User: Which surface of this archaeal acylphosphatase, from Nitrososphaeria, does the nanobody cover?

Target: MNDLDWNKDGQIKVRVHIIVKGKVQGVYFRQNAQRVCNGYGVTGWVRNMEDGSVETILEGDKNSVEDAISWFKVGPPSAHVEKIELRYDRYSGEFQDFKINY

Starting nanobody: EVQLVESGGGLVQAGGSLRLFCAASGFTLSNYLAAWLRQAPGKRREWVALIFRFGGTNYADSVKDRFTISRDNAKNTVSLQMNSLKPEDTAIYFCARISATSGPLWGQGTQVTVSS

This is the structural model for those sequences.
């Protein structure tokens, strides 16, 4: 784990793939995720999976993305997040906003 | 040595107010998402208020406009002002530090009891 350059510089761009498990569908998770990510300037998308989980891709400044990740661990008030699975990927810059995919 | 300690709980009449405090030691609380959660008897723990590292806040619908979360960076504390309290606000209230990379850190909780 090479945190030194990443942790010192809030200008580092990251991409994170997240799977959120628990009682996370039918609770306005995607709508709240969009609001939170827009507030941080985090781009990407969020969708419901057929297995009941929520999948999301986040891109942005490391600090902003990590704040968003912290929210995904909590979710909206009606949700019960049991587990999240994370993978950091190379930043692509392909997104202009944060969208809900249906 | 890393811990969160809640205080300010107690018995209060419906319609009254309380202010809860969460003191962090061993780390800088303002580097994290901080939360107040509560657990009523027989229920799951639910969050009620969040304060983000940038200072933005978010509230559960059930407490919106009655509760205010705030942070005092100089004292390394987070507080929860609770106004217009209702019997259904009765719960153990917990402070939490939430991190992208590690599990949450919890305090021991403080009891709030609202009598009718």
């Amino acid at each position: 784990m090479n945190d030194l350059d990443w942790n010192k510089d809030g200008q580092i761009k990251v991409r994170v793939h997240i799977i959120v498990k628990g009682k996370v569908q039918g609770v306005y998770f995607r709508q709240n995720a969009q609001r939170v990510c827009n507030g941080y300037g985090v781009t990407g998308w969020v969708r419901n999976m057929e297995d009941g989980s929520v999948e999301t891709i986040l891109e942005g400044d490391k600090n902003s993305v990590e704040d968003a990740i912290s929210w995904f661990k909590v979710g909206p008030p009606s949700a019960h997040v049991e587990k999240i699975e994370l993978r950091y990927d190379r930043y692509s810059g392909e997104f202009q906003d944060f969208k809900i995919n249906y | 040595e890393v811990q969160l300690v809640e205080s300010g709980g107690g018995l209060v009449q419906a319609g009254g107010s309380l202010r809860l405090f969460c003191a962090a030691s061993g780390f800088t609380l303002s580097n994290y998402l901080a939360a107040w959660l509560r657990q009523a008897p027989g229920k799951r723990r639910e969050w009620v208020a969040l304060i983000f590292r940038f200072g933005g806040t978010n509230y559960a619908d059930s407490v919106k406009d009655r509760f205010t979360i705030s942070r005092d960076n100089a004292k390394n504390t987070v507080s929860l002002q609770m106004n217009s309290l209702k019997p259904e606000d009765t719960a153990i209230y917990f402070c939490a530090r939430i991190s992208a990379t590690s599990g949450p850190l919890w305090g021991q909780g403080t009891q709030v009891t609202v009598s009718s």

Expert: Mainly a helix carrying the target's Asp67, Ser70, Trp71, Lys73 and Val74, plus the following loop and nearby Tyr40. Numbering runs sequentially along each chain, without an antibody scheme. All structures and binding outcomes here are computed, not measured.

User: What does L33Q/R53K/S102D do to the nanobody?

Expert: Predicted affinity falls. Originally, the binder's Leu33 rests against the target's Ser70, Arg53 forms a salt bridge with Asp67, and Ser102's backbone hydrogen-bonds to Lys73. The mutant cannot be placed reliably, so its contacts are unknown.

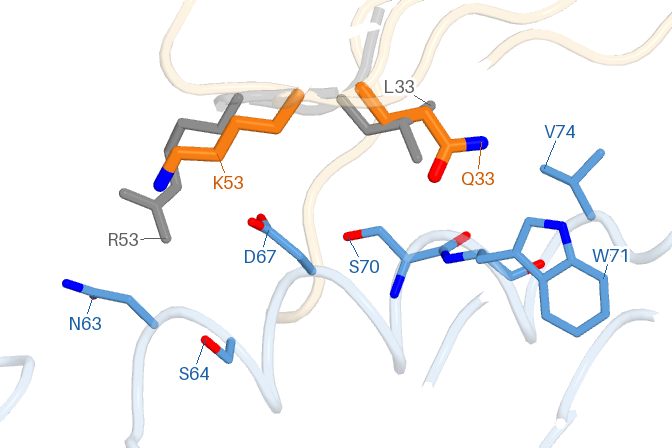
R53K and L33Q near the target's Asp67 and Ser70, with old side chains gray, new ones orange and target residues blue. Throughout, dashed lines are the polar contacts of just the one model drawn; the text counts only contacts that most of the models share.

User: And L33N/I98N?

Expert: This is a poorer predicted binder, with an uncertain position. The binder's Leu33 and Ile98 both lie against the target's Ser70, and Ile98 also reaches Lys73 and Val74. Polar asparagines probably replace that hydrophobic packing badly.

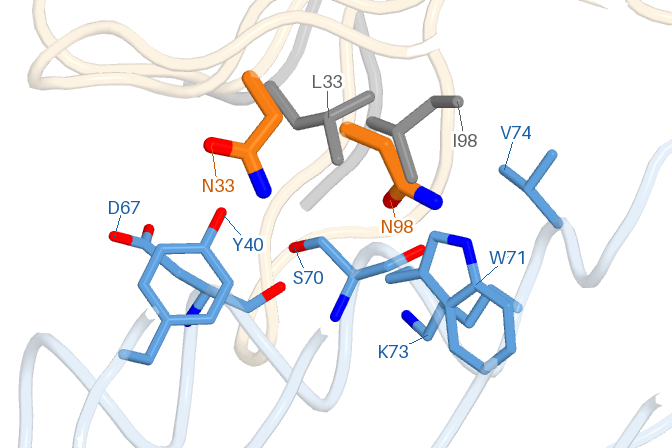
I98N and L33N, laid onto the baseline pose, near the target's Ser70, Lys73 and Val74.

User: What about L33M/F54R/G56T?

Expert: Predicted affinity rises sharply, making this the baseline. The binder's Met33 keeps the contact with the target's Ser70. Position 54 shifts from the target's Asp67 to Tyr40, which Thr56 now grazes. The binder's Arg53 loses packing against Asn63 but gains a salt bridge with Glu66. Positive charge plausibly suits this acidic area, though no edit is isolated.

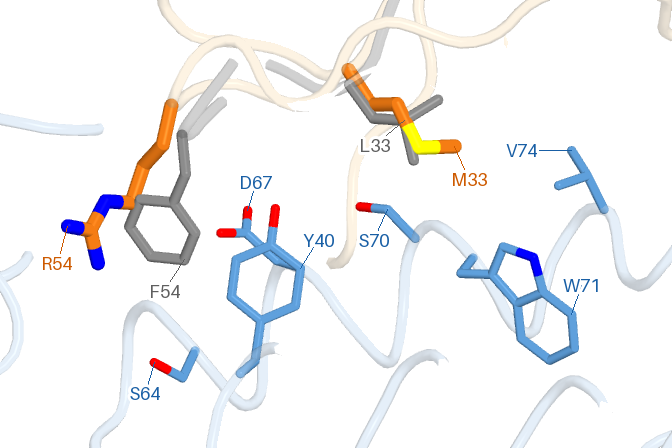
F54R and L33M near the target's Tyr40, Asp67 and Ser70.

User: How does Y32L/A100Y fare?

Expert: The modelled interface deteriorates greatly, leaving no dependable placement. The binder's Tyr32 has no stable contact, but Ala100 nestles against the target's Glu66 and Ile69 while its backbone hydrogen-bonds to Ser70 and Lys73. Tyrosine may be too bulky there.

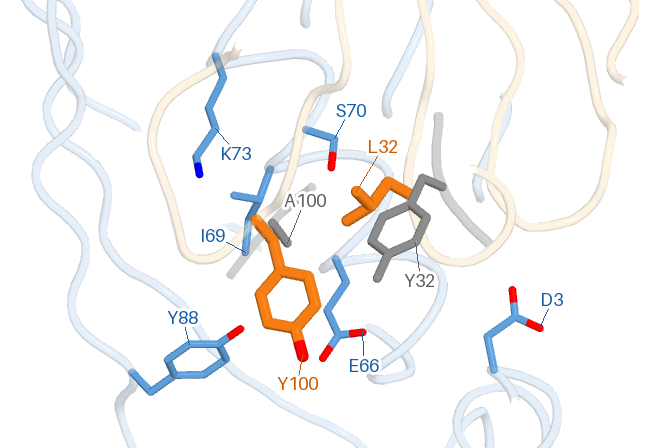
A100Y and Y32L, with the target's Glu66, Ile69 and Lys73.

User: T56L/S99E?

Expert: It is predicted to weaken binding greatly. The binder's Leu56 meets the target's Tyr40 more fully than threonine does, and Glu99 keeps serine's backbone bond to Lys73. These contacts leave the loss unexplained.

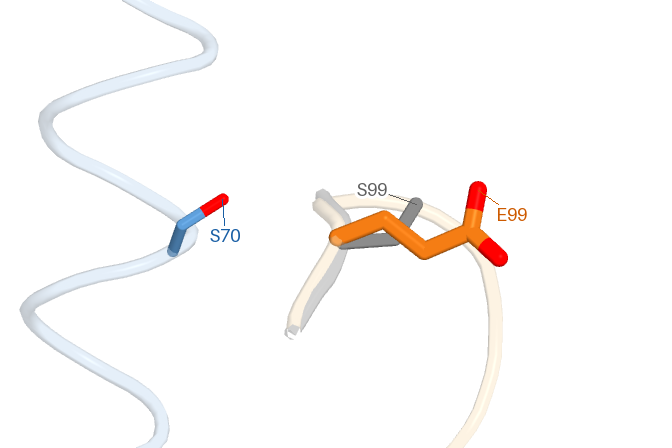
S99E near the target's Ser70.

User: What happens with T56N/I98L?

Expert: Predicted affinity falls steeply. The binder's Asn56 skims the target's Tyr40 as before, but Leu98 touches Val74 and loses isoleucine's contact with Ser70. Side-chain branching may matter as well as hydrophobicity.

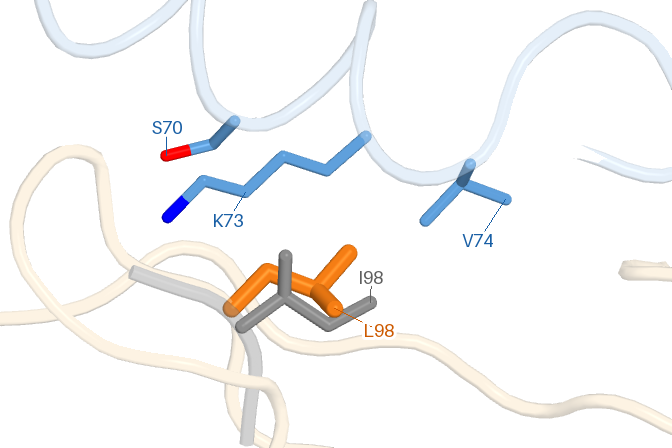
I98L beside the target's Ser70, Lys73 and Val74.

User: And Y32F/T101S?

Expert: Predicted affinity is essentially unchanged, so the baseline stays. The binder's position 32 still has no lasting contact, and 101 still brushes the target's Lys73. Ile98 picks up Lys73 without evident benefit.

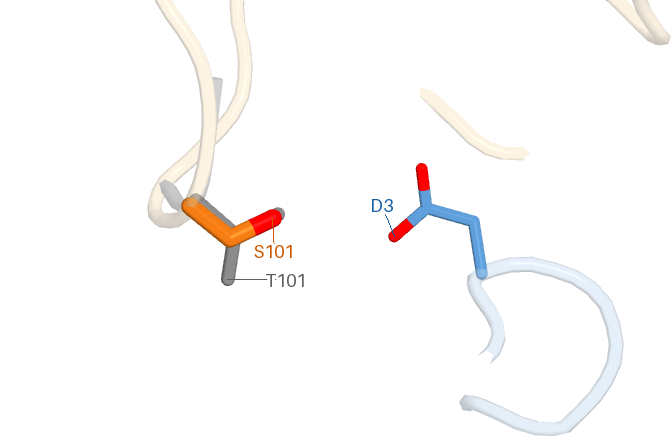
T101S with the target's Asp3.

User: What about S30G/G103P?

Expert: This better predicted binder becomes the baseline. Neither position holds a contact before or after, but the binder's Leu50 now meets the target's Val74, and Ile98 meets Lys73. The effect may be indirect, since glycine frees a backbone and proline stiffens one.

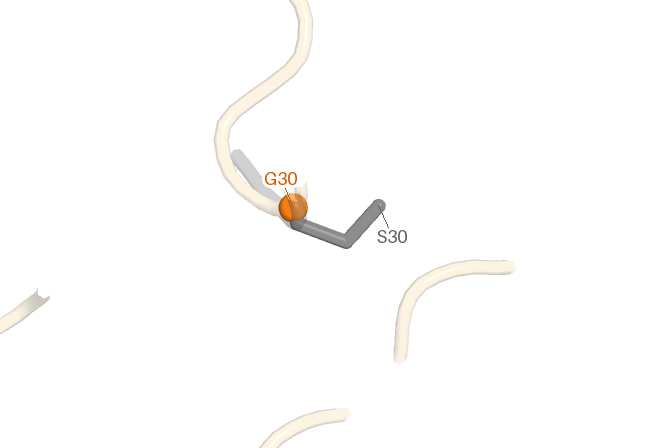
S30G, with no target residue close enough to draw.

User: How about F52L/R54L/I98W?

Expert: It is a much poorer predicted binder. Leucine at the binder's 52 keeps the target's Tyr40 and Trp71 but loses Val36. Leu54 keeps Tyr40 but forfeits arginine's hydrogen bond to Ser64 and its salt bridges, which in this baseline reach Asp61 and Asp67. Trp98 adds a bond to Ser70's backbone but loses Lys73. The gains apparently cannot compensate.

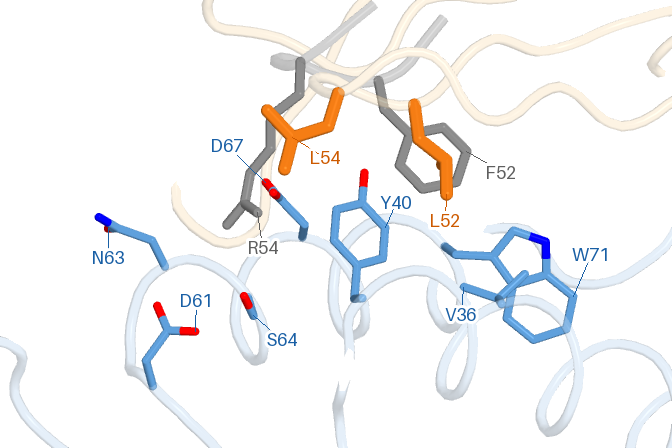
R54L and F52L near the target's Val36, Tyr40, Asp61 and Asp67.

User: L50F/S99L/S102V?

Expert: Predicted affinity falls a long way, and the binding position is unresolved. In the baseline, the binder's Leu50 touches the target's Val74, and both serines bond to Lys73 through their backbones. Larger side chains could crowd this arrangement.

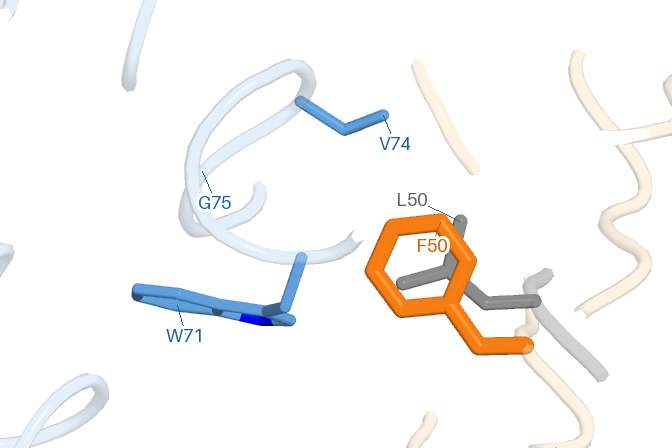
L50F near the target's Trp71, Val74 and Gly75.

User: What does F52G/I98V/P104I do?

Expert: The modelled interface deteriorates. Glycine at the binder's 52 gives up the target's Val36, Tyr40 and Trp71, a likely cost, and Arg54 loses Tyr40 and Asp61. Val98 retains isoleucine's partners, Ile104 newly grazes Lys73, and the binder's Asn31 gains the target's Asp5.

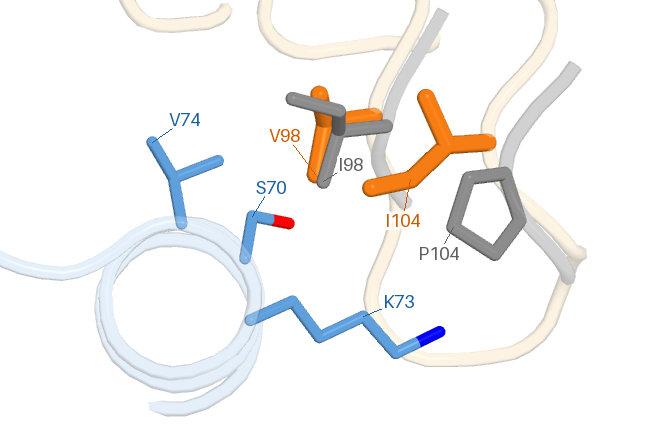
I98V and P104I with the target's Ser70, Lys73 and Val74.

User: And L50E/A100L?

Expert: These edits are predicted to weaken binding severely, and no trustworthy pose emerges. The binder's Glu50 would put a charge beside the target's hydrophobic Val74, while Leu100 may overfill alanine's space against Glu66 and Ile69.

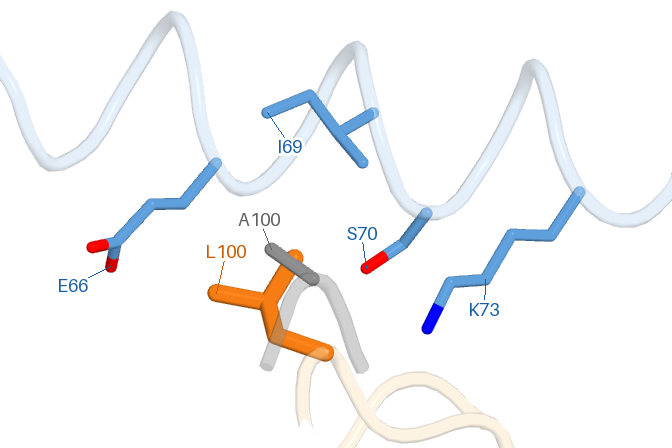
A100L near the target's Glu66, Ile69 and Lys73.

User: F52M/T101A?

Expert: Predicted affinity falls markedly. The binder's Met52 keeps the target's Tyr40 but loses Val36 and Trp71, suggesting that a flexible chain replaces the flat ring poorly. Ala101 gives up only a faint contact with Glu66.

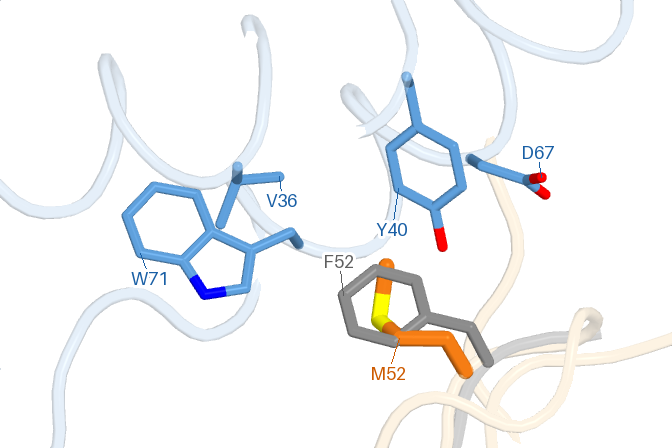
F52M among the target's Val36, Tyr40 and Trp71.

User: What about F52Y/I98L?

Expert: A far poorer predicted binder results, with no reliable placement. Tyrosine at the binder's 52 would bring a hydroxyl toward the target's Val36, Tyr40 and Trp71. However, I98L also appears in an earlier poor mutant, so tyrosine cannot be blamed alone.

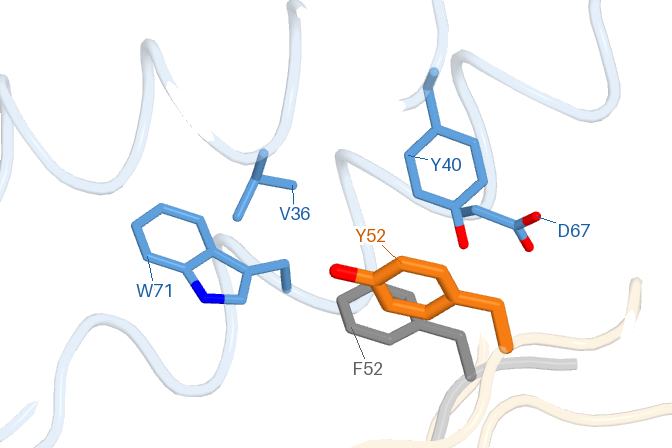
F52Y beside the target's Val36, Tyr40 and Trp71.

User: How does R54Q/N58W fare?

Expert: The modelled interface deteriorates substantially. The binder's Trp58 lies against the target's Arg35, Val36 and Trp71, where asparagine makes only light contact. But Gln54 trades arginine's salt bridges and other contacts for a hydrogen bond to Asp67. Losing the charge probably outweighs the added packing.

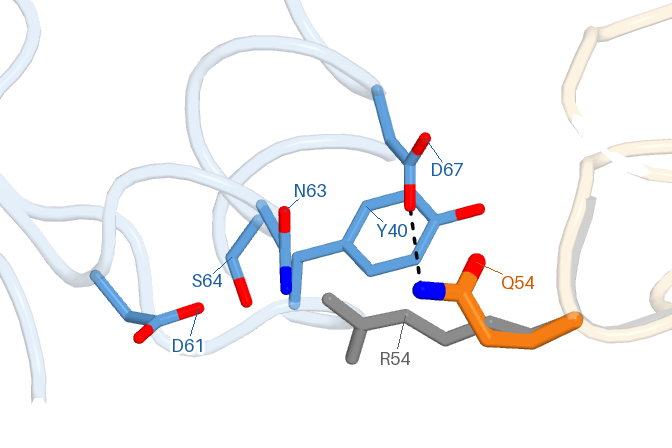
R54Q near the target's Asp61, Ser64 and Asp67.

User: R53E/S99Q?

Expert: Predicted affinity falls drastically, and the pose is uncertain. The binder's Arg53 pairs with the target's Glu66 and Asp67, which would probably repel glutamate. Whether Gln99 keeps the backbone bond to Lys73 is unknown.

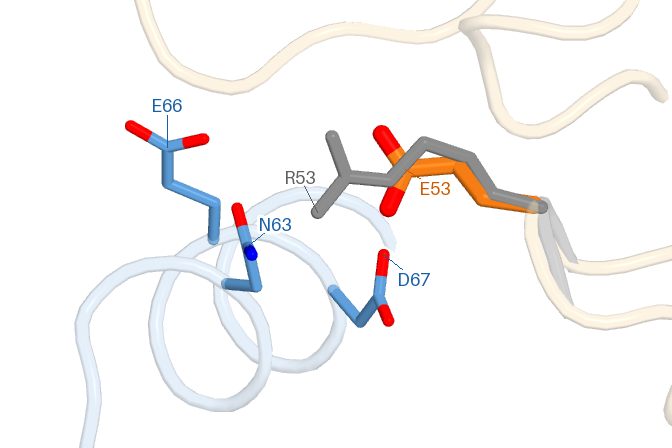
R53E, laid onto the baseline pose, near the target's Glu66 and Asp67.

User: And N58L/P104I?

Expert: The pair is predicted to strengthen binding and is carried forward. The binder's Leu58 brushes the target's Val36 and Trp71 instead of Arg35 and Trp71, and Ile104 grazes Val74, which proline does not. The binder's Asn31 gains the target's Asp5, as in the other P104I mutant. Light hydrophobic contacts may help, though neither edit is tested alone.

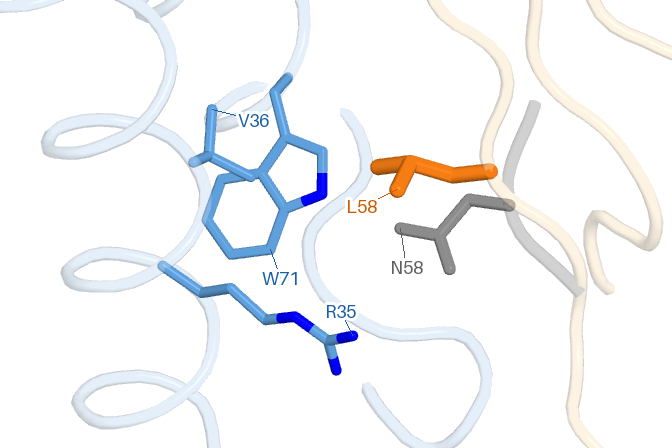
N58L near the target's Arg35, Val36 and Trp71.

User: What about R53Y/S102G?

Expert: Predicted affinity falls heavily. The binder's Tyr53 reaches the target's Asn63 and Asp67 but loses Trp6 and the salt bridges to Glu66 and Asp67, a plausible cause. Gly102 keeps its backbone bond to Lys73, while the binder's Gly30 and Asn31 let go of the target's Trp6 and Asp5.

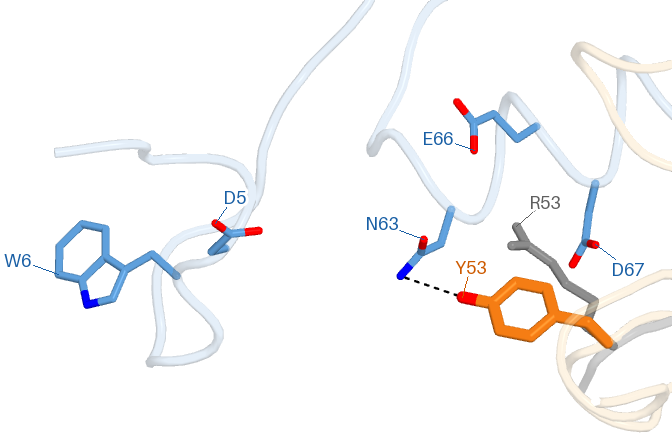
R53Y near the target's Trp6, Asn63, Glu66 and Asp67.

User: Which design comes out best?

Expert: The one carrying S30G/L33M/F54R/G56T/N58L/G103P/P104I, a far better predicted binder than the start, with a confidently modelled interface.

Final nanobody: EVQLVESGGGLVQAGGSLRLFCAASGFTLGNYMAAWLRQAPGKRREWVALIFRRGTTLYADSVKDRFTISRDNAKNTVSLQMNSLKPEDTAIYFCARISATSPILWGQGTQVTVSS

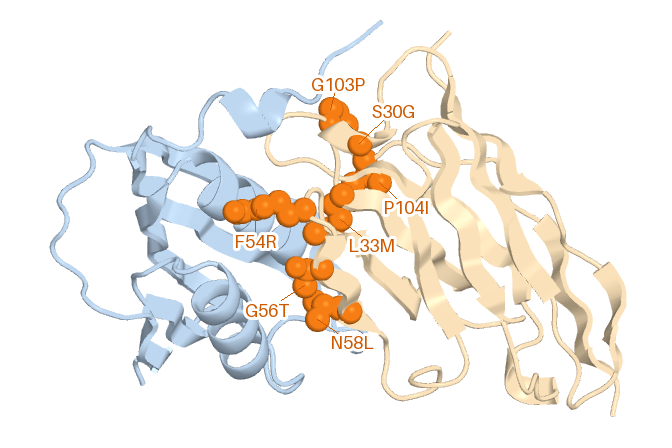
The final complex, target pale blue and binder pale orange, with side chains that differ from the start as orange spheres.

User: So what does this target want from a binder?

Expert: The predictions favor arginines at binder positions 53 and 54, facing the target's acidic Glu66 and Asp67. They favor hydrophobic packing alongside: Phe52 against the target's Val36, Tyr40 and Trp71, Met33 against Ser70 and Trp71, and Ile98 against Ser70 and Lys73. The framework's Trp47, never varied, covers the target's Val74, Pro76 and Pro77.

Small residues appear to suit the binder's 99, 100 and 102, whose backbones bond to the target's Ser70 or Lys73. At the edges, the best design has Thr56 bonding to the target's Tyr40, Gly30 and Asn31 meeting its N-terminal segment, and aliphatic side chains at 58 and 104.

The predictions argue against replacing either arginine, Phe52, Leu50 or Ile98, putting an amide at 33, or enlarging 99 or 100. Every mutant combines edits, so these single-position preferences remain inferences.